The target is the Transposase Tn5 dimerisation domain-containing protein from Gammaproteobacteria.

Target sequence: MLARECPDASCHIVFTEEEWKVAYMMAHHKKPPNKPIPLSKMLNLIAQFGGYLNRKNDGEPGPTAIWIGLQRLRNFIKAKNVYDGISI

Starting design, an antibody Fv with each chain numbered sequentially: VH: QVQLVQSGGGLVKPGGSLRLSCAASGFTFSDYDMSWIRQAPGKGLEWVSDINDDGSEIEYADFVKGRLTISRDNVKNSMYLHMNSLRVEDTAVYYCAREGFNAGVWGQGTLVTVSA VL: EIVMTQSPGTLSLSPGETATLSCRASQMVKYQLIAWYQQRRGQAPRLLIYGASFRHTDTPDRFRGSGSGTDFILTISRLEPEDFAVYYCQYNYSSNSTFGQGTKLEIK

Co-folded model of the target and the binder:
């Protein structure tokens, strides 16, 4: 609902810095920006982790894709934190 | 069906210019960062340039030195590589690719040959 | 600036065997931003592994990525005929995306 009404709102109102940066890095395979991305883009990335294909005419992602995507994001963050601990 | 279709390659002399095109279909092009990657005959992959979803952030490999320019047109769902001052060592197959973990969407490749 | 070195250059194996492909970075890799690509003869590359260890959609579970720091491994168990191809690792952190030089996996 919020992303639908305020698509350009910053994602940091819902997601932590770690969450949106890890999501960005896993989706784009590169360094995240210094500023949070729009909430609508963040939710789109999360849905894609969950199998949303973002095809022409698919419409907005549904709750199942977002739920699966959130679980995968949690796993990405867990893996990153393990490796960062080992590397130190 | 998600695809990237490339055009615009060919044979040019050193110092010449070309424009490579990459036309997207089957997905929301304006949501994705895009890349150019090249591969010289018999050699490995070499990154050339990235452009973000709205075109506001652009990066180039050091070897480009201002000779190649990436751009995109989100209305026409197309990305371009404008190539100037071409050298023999720029001879390669040039691929456009959609970035992202659901990517695996690469164009078919366009051969650029630079020879006297 | 960062160099990705793959080994071996060529690996000759038979279907059913296990392949182990190495990718070494000249500096510590940040955020595990290592990807692995497969390129079959005459085709464009395709993404197999991202984030060093996560399989891309439709990547068979016999492909496994591992490693950290400077040393990364792609393991391909129970090789199928379609797996005989060239494999590239990539590090992409800042404006300097770098591919390794490739490992050719060929049928013995």
């Amino acid at each position: 609902m919020l992303a639908r009404e305020c698509p350009d709102a910053s994602c940091h109102i819902v997601f932590t810095e770690e969450e949106w940066k890890v999501a960005y890095m896993m989706a784009h395979h590169k360094k995240p920006p210094n500023k949070p991305i729009p909430l609508s883009k963040m939710l789109n990335l999360i849905a894609q982790f969950g199998g949303y294909l973002n095809r022409k005419n698919d419409g907005e992602p549904g709750p199942t894709a977002i739920w699966i995507g959130l679980q995968r994001l949690r796993n990405f963050i867990k893996a990153k934190n393990v490796y960062d601990g080992i590397s130190i | 069906q998600v695809q990237l279709v490339q055009s615009g390659g060919g044979l040019v002399k050193p110092g010449g210019s070309l424009r490579l095109s990459c036309a997207a279909s089957g997905f929301t092009f304006s949501d994705y960062d895009m890349s150019w990657i090249r591969q010289a005959p018999g050699k490995g992959l070499e990154w050339v340039s990235d452009i973000n979803d709205d075109g506001s952030e652009i990066e180039y490999a050091d070897f480009v030195k201002g000779r190649l320019t990436i751009s995109r047109d989100n209305v026409k769902n197309s990305m371009y590589l404008h190539m100037n001052s071409l050298r023999v060592e720029d001879t390669a197959v040039y691929y456009c690719a959609r970035e992202g973990f659901n990517a695996g969407v690469w164009g078919q490749g366009t051969l650029v040959t630079v020879s006297a | 600036e960062i160099v990705m070195t793959q080994s071996p250059g060529t690996l000759s194996l038979s279907p059913g065997e296990t392949a182990t492909l190495s990718c070494r970075a000249s500096q510590m890799v940040k955020y595990q931003l290592i990807a692995w690509y497969q390129q079959r003869r005459g085709q464009a590359p395709r993404l197999l592994i991202y984030g060093a260890s996560f399989r891309h959609t439709d990547t068979p579970d016999r492909f496994r990525g591992s490693g950290s720091g400077t040393d990364f491994i792609l393991t391909i168990s129970r090789l199928e005929p379609e797996d005989f191809a060239v494999y590239y690792c990539q590090y992409n952190y800042s404006s300097n995306s770098t591919f390794g030089q490739g490992t050719k996996l060929e049928i013995k």

Everything said here about structure and binding comes from computational prediction, not from laboratory measurement.

## Mutant 1: heavy-chain Gly26 and Tyr32

The first mutant combined two swaps in CDR-H1, heavy-chain glycine 26 to alanine and tyrosine 32 to glutamine. In the model, the pair renders the binder about as sticky toward the target as before, so the starting design remained the parent. Heavy-chain Tyr32 had hydrogen-bonded to target Gln48 and Asn54 and packed against Asn54; Gln32 kept only a slight contact with Asn54. Residue 26 made equally slight contact with target Arg55 and Lys56 either way. The contacts alone don't explain why losing the tyrosine's bonds cost so little.

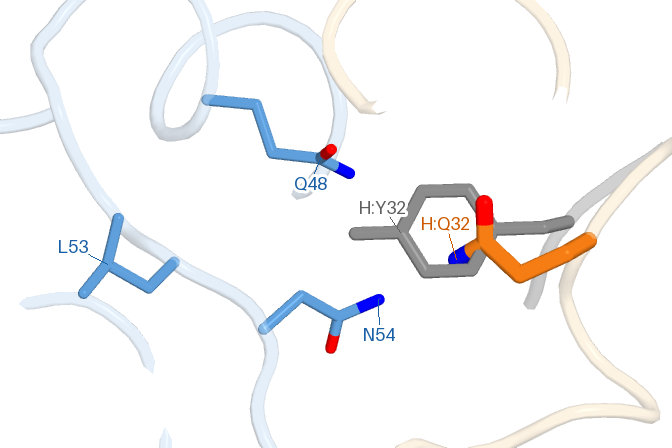
Close-up of heavy-chain tyrosine 32 to glutamine near target Gln48, Leu53 and Asn54, with the old side chain in gray, the new one in orange and the target's residues in blue. Only one of the repeated predictions is pictured each time, with dashes for its possible hydrogen bonds; the description keeps to bonds found in a majority of the models.

## Mutant 2: light-chain Gln32 and Phe54

Next came light-chain glutamine 32 to lysine in CDR-L1 and phenylalanine 54 to arginine in CDR-L2. Our model suggests that the pair hinders recognition of the target, and the parent was kept. In the parent, light-chain Gln32 packed against target Tyr83, while Phe54 lay on Phe76 and Ala79, a greasy stretch of helix. The mutant's complex was not predicted reliably enough to read new contacts. A likely reason for the drop is that both swaps brought positive charge to a surface that is nonpolar in places and already rich in lysine.

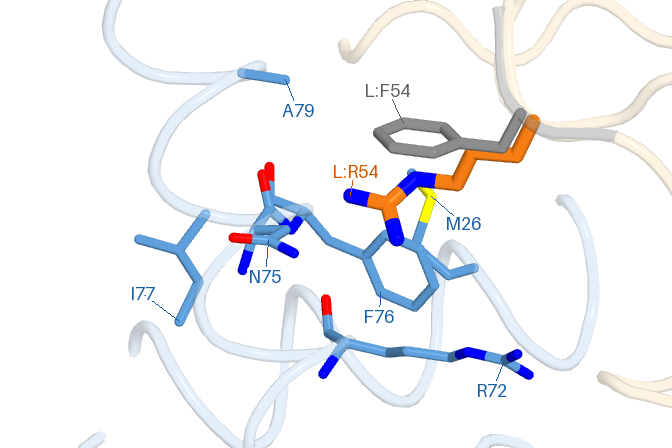
Close-up of light-chain phenylalanine 54 to arginine, laid onto the earlier design's pose, with target Met26, Arg72, Asn75, Phe76 and Ala79 among the residues drawn.

## Mutant 3: heavy-chain Asp33 and Phe101

This mutant carried two tyrosines, heavy-chain aspartate 33 to tyrosine in CDR-H1 and phenylalanine 101 to tyrosine in CDR-H3. With both applied, binding to the target is presumably maintained at about the same level; the parent did not change. Heavy-chain Asp33 had hydrogen-bonded to target His28 and formed a salt bridge with Lys30. Tyr33 packed on both, and on Tyr24, to which it also hydrogen-bonded. Meanwhile heavy-chain Asp50 picked up a salt bridge with Lys30, which may have made up for the lost charge. At position 101, tyrosine kept the backbone pairing with Ala27 and the packing on Phe49, as might be expected of another aromatic ring.

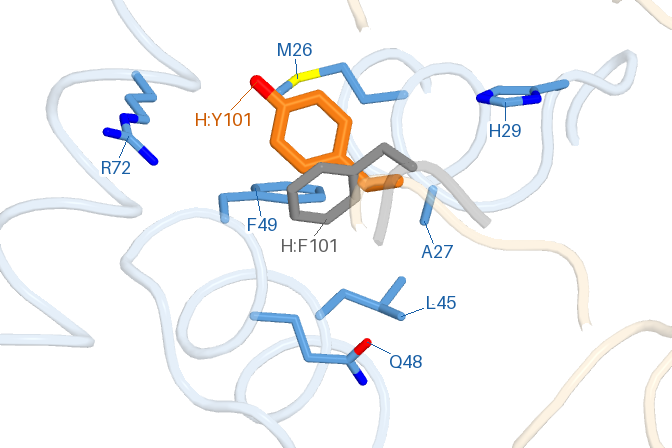
Close-up of heavy-chain phenylalanine 101 to tyrosine, with target Met26, Ala27, Gln48 and Phe49 among the residues drawn.

## Mutant 4: light-chain Phe54 and Asn92

Here light-chain phenylalanine 54 became histidine and asparagine 92, in CDR-L3, became aspartate. In the model, the two swaps render the binder less sticky toward the target, and the parent stood. The side chain of light-chain Asn92 had hydrogen-bonded to the backbone of target His29 and packed on His29 and Lys30; Phe54 had its place on Phe76 and Ala79. No dependable arrangement emerged for the mutant, so the fate of those contacts is unknown. Histidine is more polar than phenylalanine and may suit that nonpolar spot less well, but the pair can't be separated.

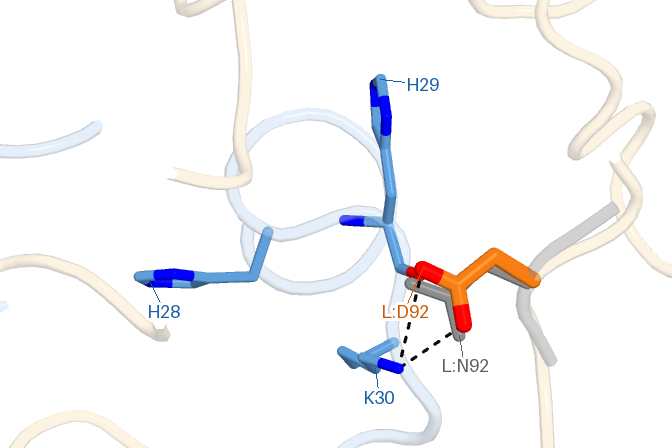
Close-up of light-chain asparagine 92 to aspartate, with target His28, His29 and Lys30.

## Mutant 5: light-chain Gly51 and Asn92

The same asparagine was changed again, this time light-chain asparagine 92 to serine, alongside glycine 51 to leucine in CDR-L2. Our model suggests that this combination also hinders recognition of the target, leaving the parent in place. Light-chain Gly51 had made only slight contact with target Met26, whereas Asn92 held the His29 backbone. The mutant's binding arrangement was again too uncertain to interpret. Serine is shorter than asparagine and may not reach as well, though the bulkier leucine could equally be to blame.

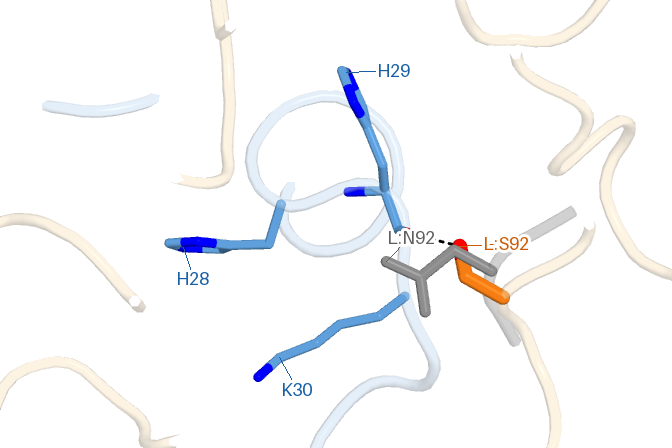
Close-up of light-chain asparagine 92 to serine, with target His28, His29 and Lys30.

## Mutant 6: light-chain Leu33 and Tyr93

Light-chain leucine 33 to phenylalanine and tyrosine 93 to lysine were tried together. With them applied, binding to the target is presumably maintained, roughly level with the parent, which was retained. Light-chain Leu33 had packed on target Met25, His29 and Lys30; Phe33 kept only His29. Tyr93 had packed on Lys31 and paired with it backbone to backbone, but Lys93 made just a slight contact with His29. The binder also shifted on the target. Heavy-chain Asp53 lost its salt bridge with Lys41, while light-chain Tyr31 gained hydrogen bonds to the backbones of Phe76 and Lys80. Those gains may have offset the losses.

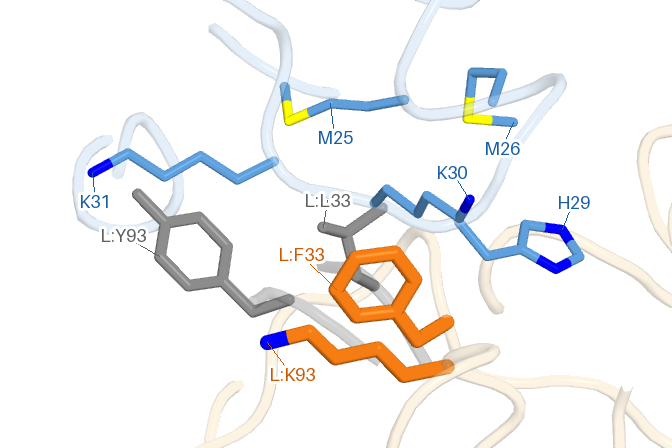
Close-up of light-chain leucine 33 to phenylalanine and tyrosine 93 to lysine, with target Met25, Met26, His29, Lys30 and Lys31.

## Mutant 7: heavy-chain Thr28 and Phe101, light-chain Met28

Three swaps were combined: heavy-chain threonine 28 to serine, heavy-chain phenylalanine 101 to glycine and light-chain methionine 28 to threonine. In the model, they render the binder less sticky toward the target, so the parent was unchanged. Heavy-chain Phe101 had packed on target Ala27, Gln48 and Phe49, while the other two residues made only slight contacts. The mutant's own contacts could not be read with confidence. Glycine has no side chain to replace the aromatic ring, which is the likeliest single reason, though not an isolated one.

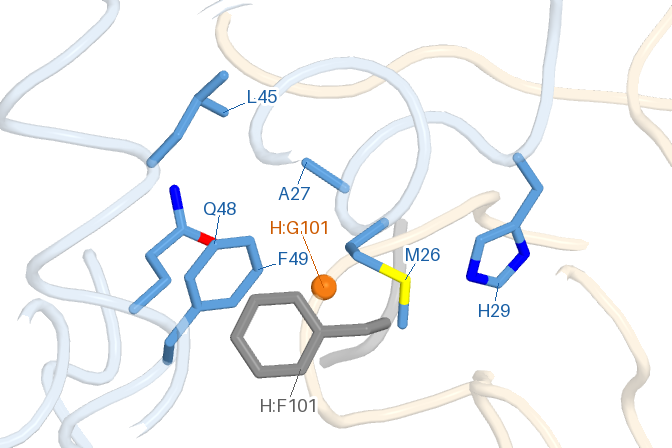
Close-up of heavy-chain phenylalanine 101 to glycine, with target Met26, Ala27, Gln48 and Phe49 among the residues drawn.

## Mutant 8: heavy-chain Gly26 and light-chain Ser94

This mutant paired heavy-chain glycine 26 to glutamine with light-chain serine 94 to aspartate in CDR-L3. Our model suggests that the pair greatly enhances recognition of the target, and this mutant became the new parent. Heavy-chain Gln26 formed a backbone-to-backbone hydrogen bond with target Lys56, where glycine had made only slight contact. Light-chain Asp94 packed on Lys31, which Ser94 had scarcely met; its negative charge plausibly suits that lysine. Nearby, light-chain Tyr93 added packing on Lys30, and the backbone of Gly51 hydrogen-bonded to His29. Neither swap was tested alone, so the credit stays shared.

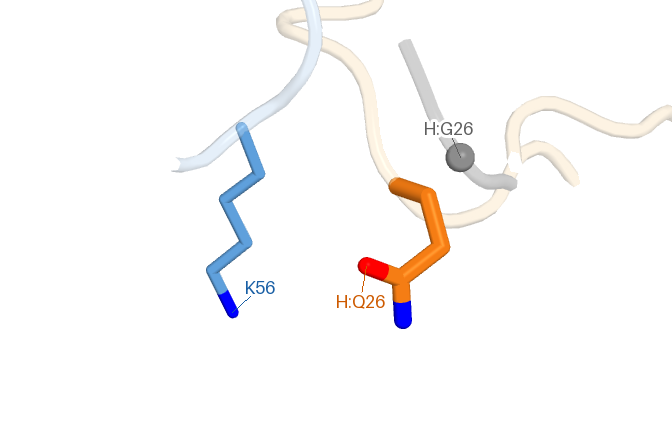
Close-up of heavy-chain glycine 26 to glutamine, with target Lys56.

## Mutant 9: light-chain Tyr31 and Tyr93

Two light-chain tyrosines were replaced, tyrosine 31 with glutamate and tyrosine 93 with phenylalanine. With these applied, binding to the target is presumably much reduced, and the parent from mutant 8 was kept. Light-chain Tyr31 had packed on target Met25, Lys80 and Ser87, and its side chain had hydrogen-bonded to the Ser87 backbone. Glu31 made only slight contact with Lys80 and Tyr83. Phe93 still packed on Lys31 but lost the backbone pairing there and the contact with Lys30. Part of the drop may come from losing the aromatic ring at position 31.

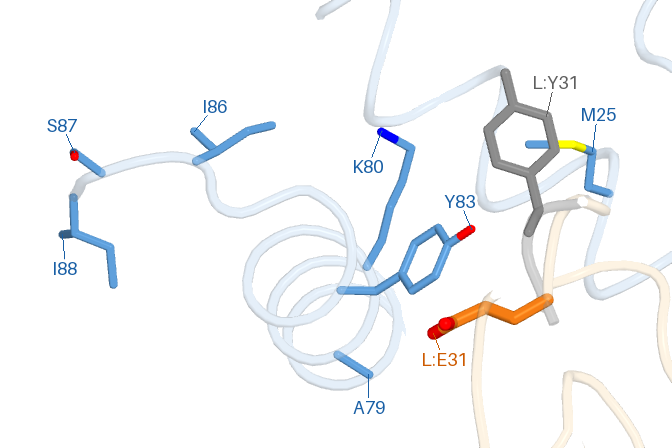
Close-up of light-chain tyrosine 31 to glutamate, with target Met25, Lys80, Tyr83 and Ser87 among the residues drawn.

## Mutant 10: heavy-chain Asp50 and light-chain Ile34

Heavy-chain aspartate 50 to proline, in CDR-H2, was joined by light-chain isoleucine 34 to lysine in CDR-L1. In the model, the pair renders the binder less sticky toward the target, and the parent held its place. Heavy-chain Asp50 had formed a salt bridge with target Lys30; uncharged proline cannot, and it made no lasting contact. Light-chain Ile34 had lightly touched His29, and Lys34 lightly touched Asp84 instead. The binder shifted, and heavy-chain Asp53 lost its salt bridge with Lys41. Losing acid-to-lysine pairings probably contributed.

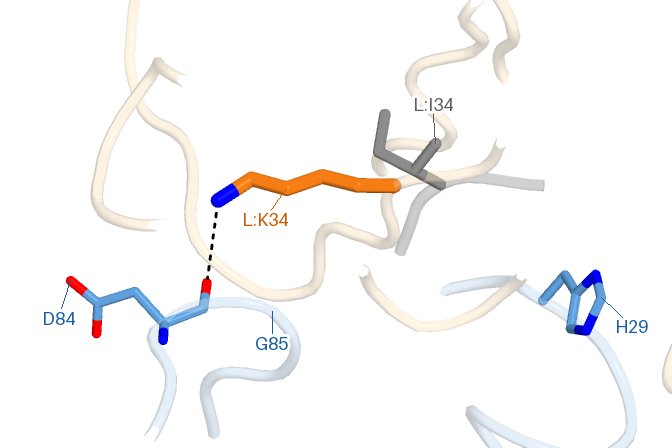
Close-up of light-chain isoleucine 34 to lysine, with target His29, Asp84 and Gly85.

## Mutant 11: heavy-chain Gly100 and light-chain Asn92

Heavy-chain glycine 100 to threonine, in CDR-H3, was combined with light-chain asparagine 92 to threonine. Our model suggests that together they strongly hinder recognition of the target; the parent was not replaced. Yet light-chain Thr92 kept the side-chain hydrogen bond to the backbone of target His29 and even packed on that residue. Heavy-chain residue 100 made slight contacts before and after. Light-chain Asp94 did stop packing on Lys31, but the contacts don't account for so large a predicted loss.

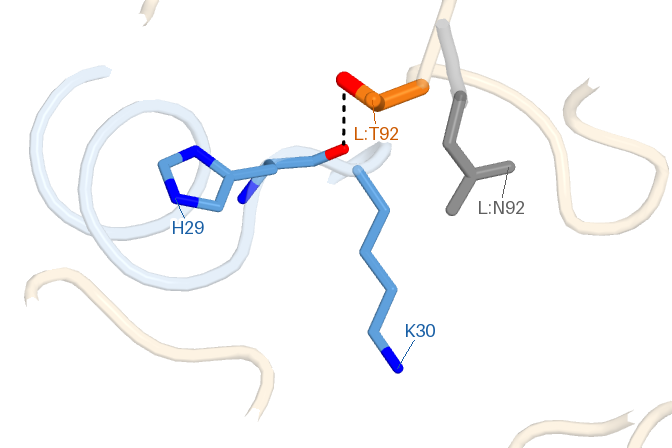
Close-up of light-chain asparagine 92 to threonine, with target His29 and Lys30.

## Mutant 12: heavy-chain Asp53 and light-chain Tyr93

The swaps here were heavy-chain aspartate 53 to histidine, in CDR-H2, and light-chain tyrosine 93 to valine. With both applied, binding to the target is presumably much reduced, so the parent remained. Heavy-chain Asp53 had formed a salt bridge with target Lys41; His53 packed on Pro38 instead. Light-chain Tyr93 had packed on Lys30 and Lys31 and paired with the Lys31 backbone, but Val93 managed only slight contacts. The binder shifted, and heavy-chain Asp33 took over Lys41. That didn't rescue the prediction, perhaps because valine is too small to replace tyrosine's packing.

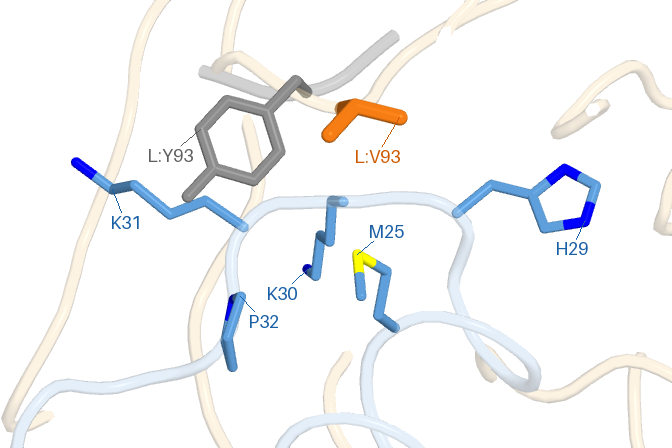
Close-up of light-chain tyrosine 93 to valine, with target Met25, His29, Lys30, Lys31 and Pro32.

## Mutant 13: heavy-chain Asp33 and light-chain Tyr93

Heavy-chain aspartate 33 to glutamine was tried with light-chain tyrosine 93 to glutamate. In the model, the pair renders the binder far less sticky toward the target, and the parent was kept once more. Heavy-chain Gln33 packed on target Lys30, which Asp33 had only slightly touched. Light-chain Glu93, however, kept just a slight contact with Lys31, and heavy-chain Glu99 lost its salt bridge with Lys30. A negative charge beside these lysines evidently did not make up for the missing aromatic ring, though the two swaps can't be judged apart.

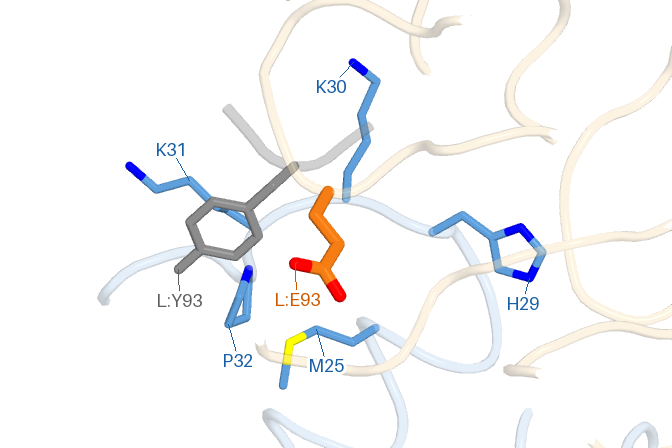
Close-up of light-chain tyrosine 93 to glutamate, with target Met25, His29, Lys30, Lys31 and Pro32.

## Mutant 14: heavy-chain Thr28 and Glu99, light-chain Gln32

Three swaps came together: heavy-chain threonine 28 to lysine, heavy-chain glutamate 99 to isoleucine and light-chain glutamine 32 to leucine. Our model suggests that they enhance recognition of the target, and this mutant became the parent. Light-chain Gln32 had packed on target Tyr83, whereas Leu32 packed on Val22, Met26, Phe76 and Lys80, a largely nonpolar set that plausibly suits its greasy side chain. Heavy-chain Lys28 packed on Asn54, Arg55 and Lys56 and paired with the Asn54 backbone. Ile99 gave up the salt bridge with Lys30, but the binder shifted and heavy-chain Glu57 formed one there instead.

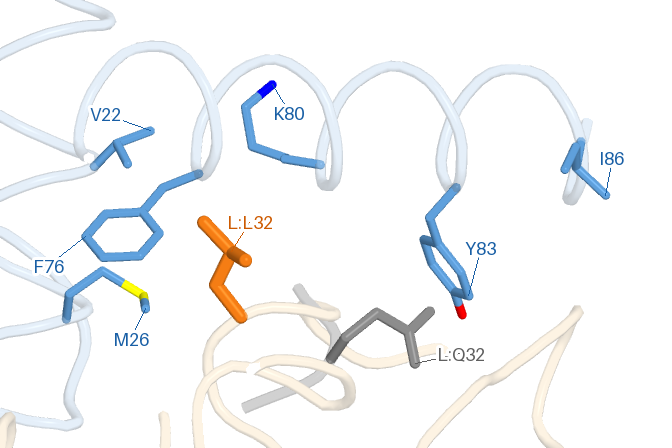
Close-up of light-chain glutamine 32 to leucine, with target Val22, Met26, Phe76, Lys80 and Tyr83 among the residues drawn.

## Mutant 15: heavy-chain Lys28 and light-chain Tyr31

Heavy-chain lysine 28 went back to threonine, and light-chain tyrosine 31 became phenylalanine. With these applied, binding to the target is presumably maintained at about the same level, and the parent from mutant 14 stayed. Heavy-chain Thr28 kept the backbone pairing with target Asn54 and added a side-chain hydrogen bond to that backbone, but lost the packing on Arg55 and Lys56. Light-chain Phe31 packed on Ala79 and Tyr83 just as tyrosine had, which suggests that the ring matters more here than the hydroxyl.

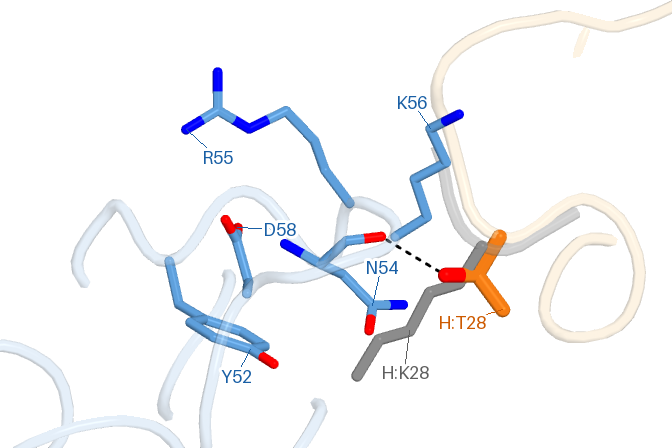
Close-up of heavy-chain lysine 28 to threonine, with target Asn54, Arg55 and Lys56 among the residues drawn.

## Mutant 16: light-chain Lys30 and Tyr50

The last mutant joined light-chain lysine 30 to glutamate, in CDR-L1, with the framework swap tyrosine 50 to alanine. In the model, the pair renders the binder stickier toward the target, and it replaced the parent. Light-chain Lys30 had made no lasting contact; Glu30 packed on target Met25 and Lys80 and formed a salt bridge with Lys80, a natural match of opposite charges. Light-chain Tyr50 had packed on Met26 and Phe76 and hydrogen-bonded to Arg72, and Ala50 gave up nearly all of that. Heavy-chain Phe101 now packed on Met26 and Phe76. Whether alanine helped or was merely tolerated is unresolved.

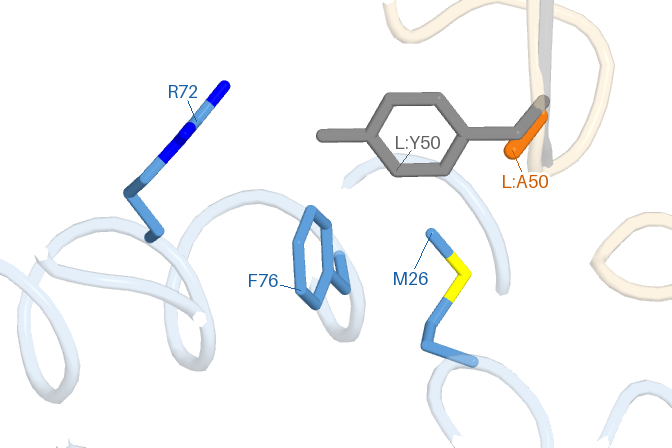
Close-up of light-chain tyrosine 50 to alanine, with target Met26, Arg72 and Phe76.

## The final design

Mutant 16 was the best design overall, predicted to bind far better than the start. It carries the swaps of mutants 8, 14 and 16.

Final design: VH: QVQLVQSGGGLVKPGGSLRLSCAASQFKFSDYDMSWIRQAPGKGLEWVSDINDDGSEIEYADFVKGRLTISRDNVKNSMYLHMNSLRVEDTAVYYCARIGFNAGVWGQGTLVTVSA VL: EIVMTQSPGTLSLSPGETATLSCRASQMVEYLLIAWYQQRRGQAPRLLIAGASFRHTDTPDRFRGSGSGTDFILTISRLEPEDFAVYYCQYNYDSNSTFGQGTKLEIK

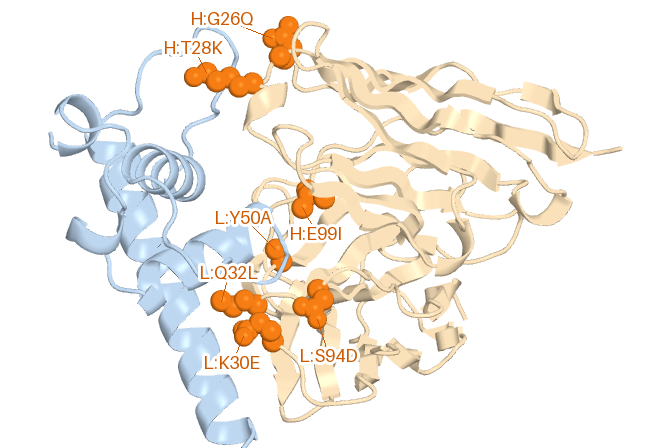
The whole final complex, with the target in pale blue, the binder in pale orange and the side chains that differ from the start as orange spheres.

## What this target wants from a binder

The predictions favor a binder that combines nonpolar packing with well-placed acids. Against the helices around target Met26, Phe76 and Ala79, they favor nonpolar side chains: leucine at light-chain 32 and phenylalanine at light-chain 54, where mutants with arginine or histidine fared worse. Heavy-chain 101 appears to want an aromatic ring; tyrosine was tolerated there, while the mutant with glycine did worse. Light-chain 31 also seems to favor an aromatic, either tyrosine or phenylalanine.

The target's lysines call for acids in particular places: light-chain Glu30 for Lys80, light-chain Asp94 for Lys31, heavy-chain Asp53 for Lys41 and heavy-chain Glu57 for Lys30. Not every acid is needed, since isoleucine replaced heavy-chain Glu99 in a better design.

In the loop at His29 to Lys31, asparagine at light-chain 92 is the safest choice; aspartate, serine and threonine all appeared in poorer mutants. Tyrosine is likewise the safest at light-chain 93. Phenylalanine, valine and glutamate came with large predicted losses, although lysine was tolerated alongside phenylalanine 33.

What to avoid, then, is polar or positively charged side chains on the nonpolar helix surface, and the loss of aromatic rings that pack. Most of these lessons come from swaps made together, so they are best treated as leads to test one at a time.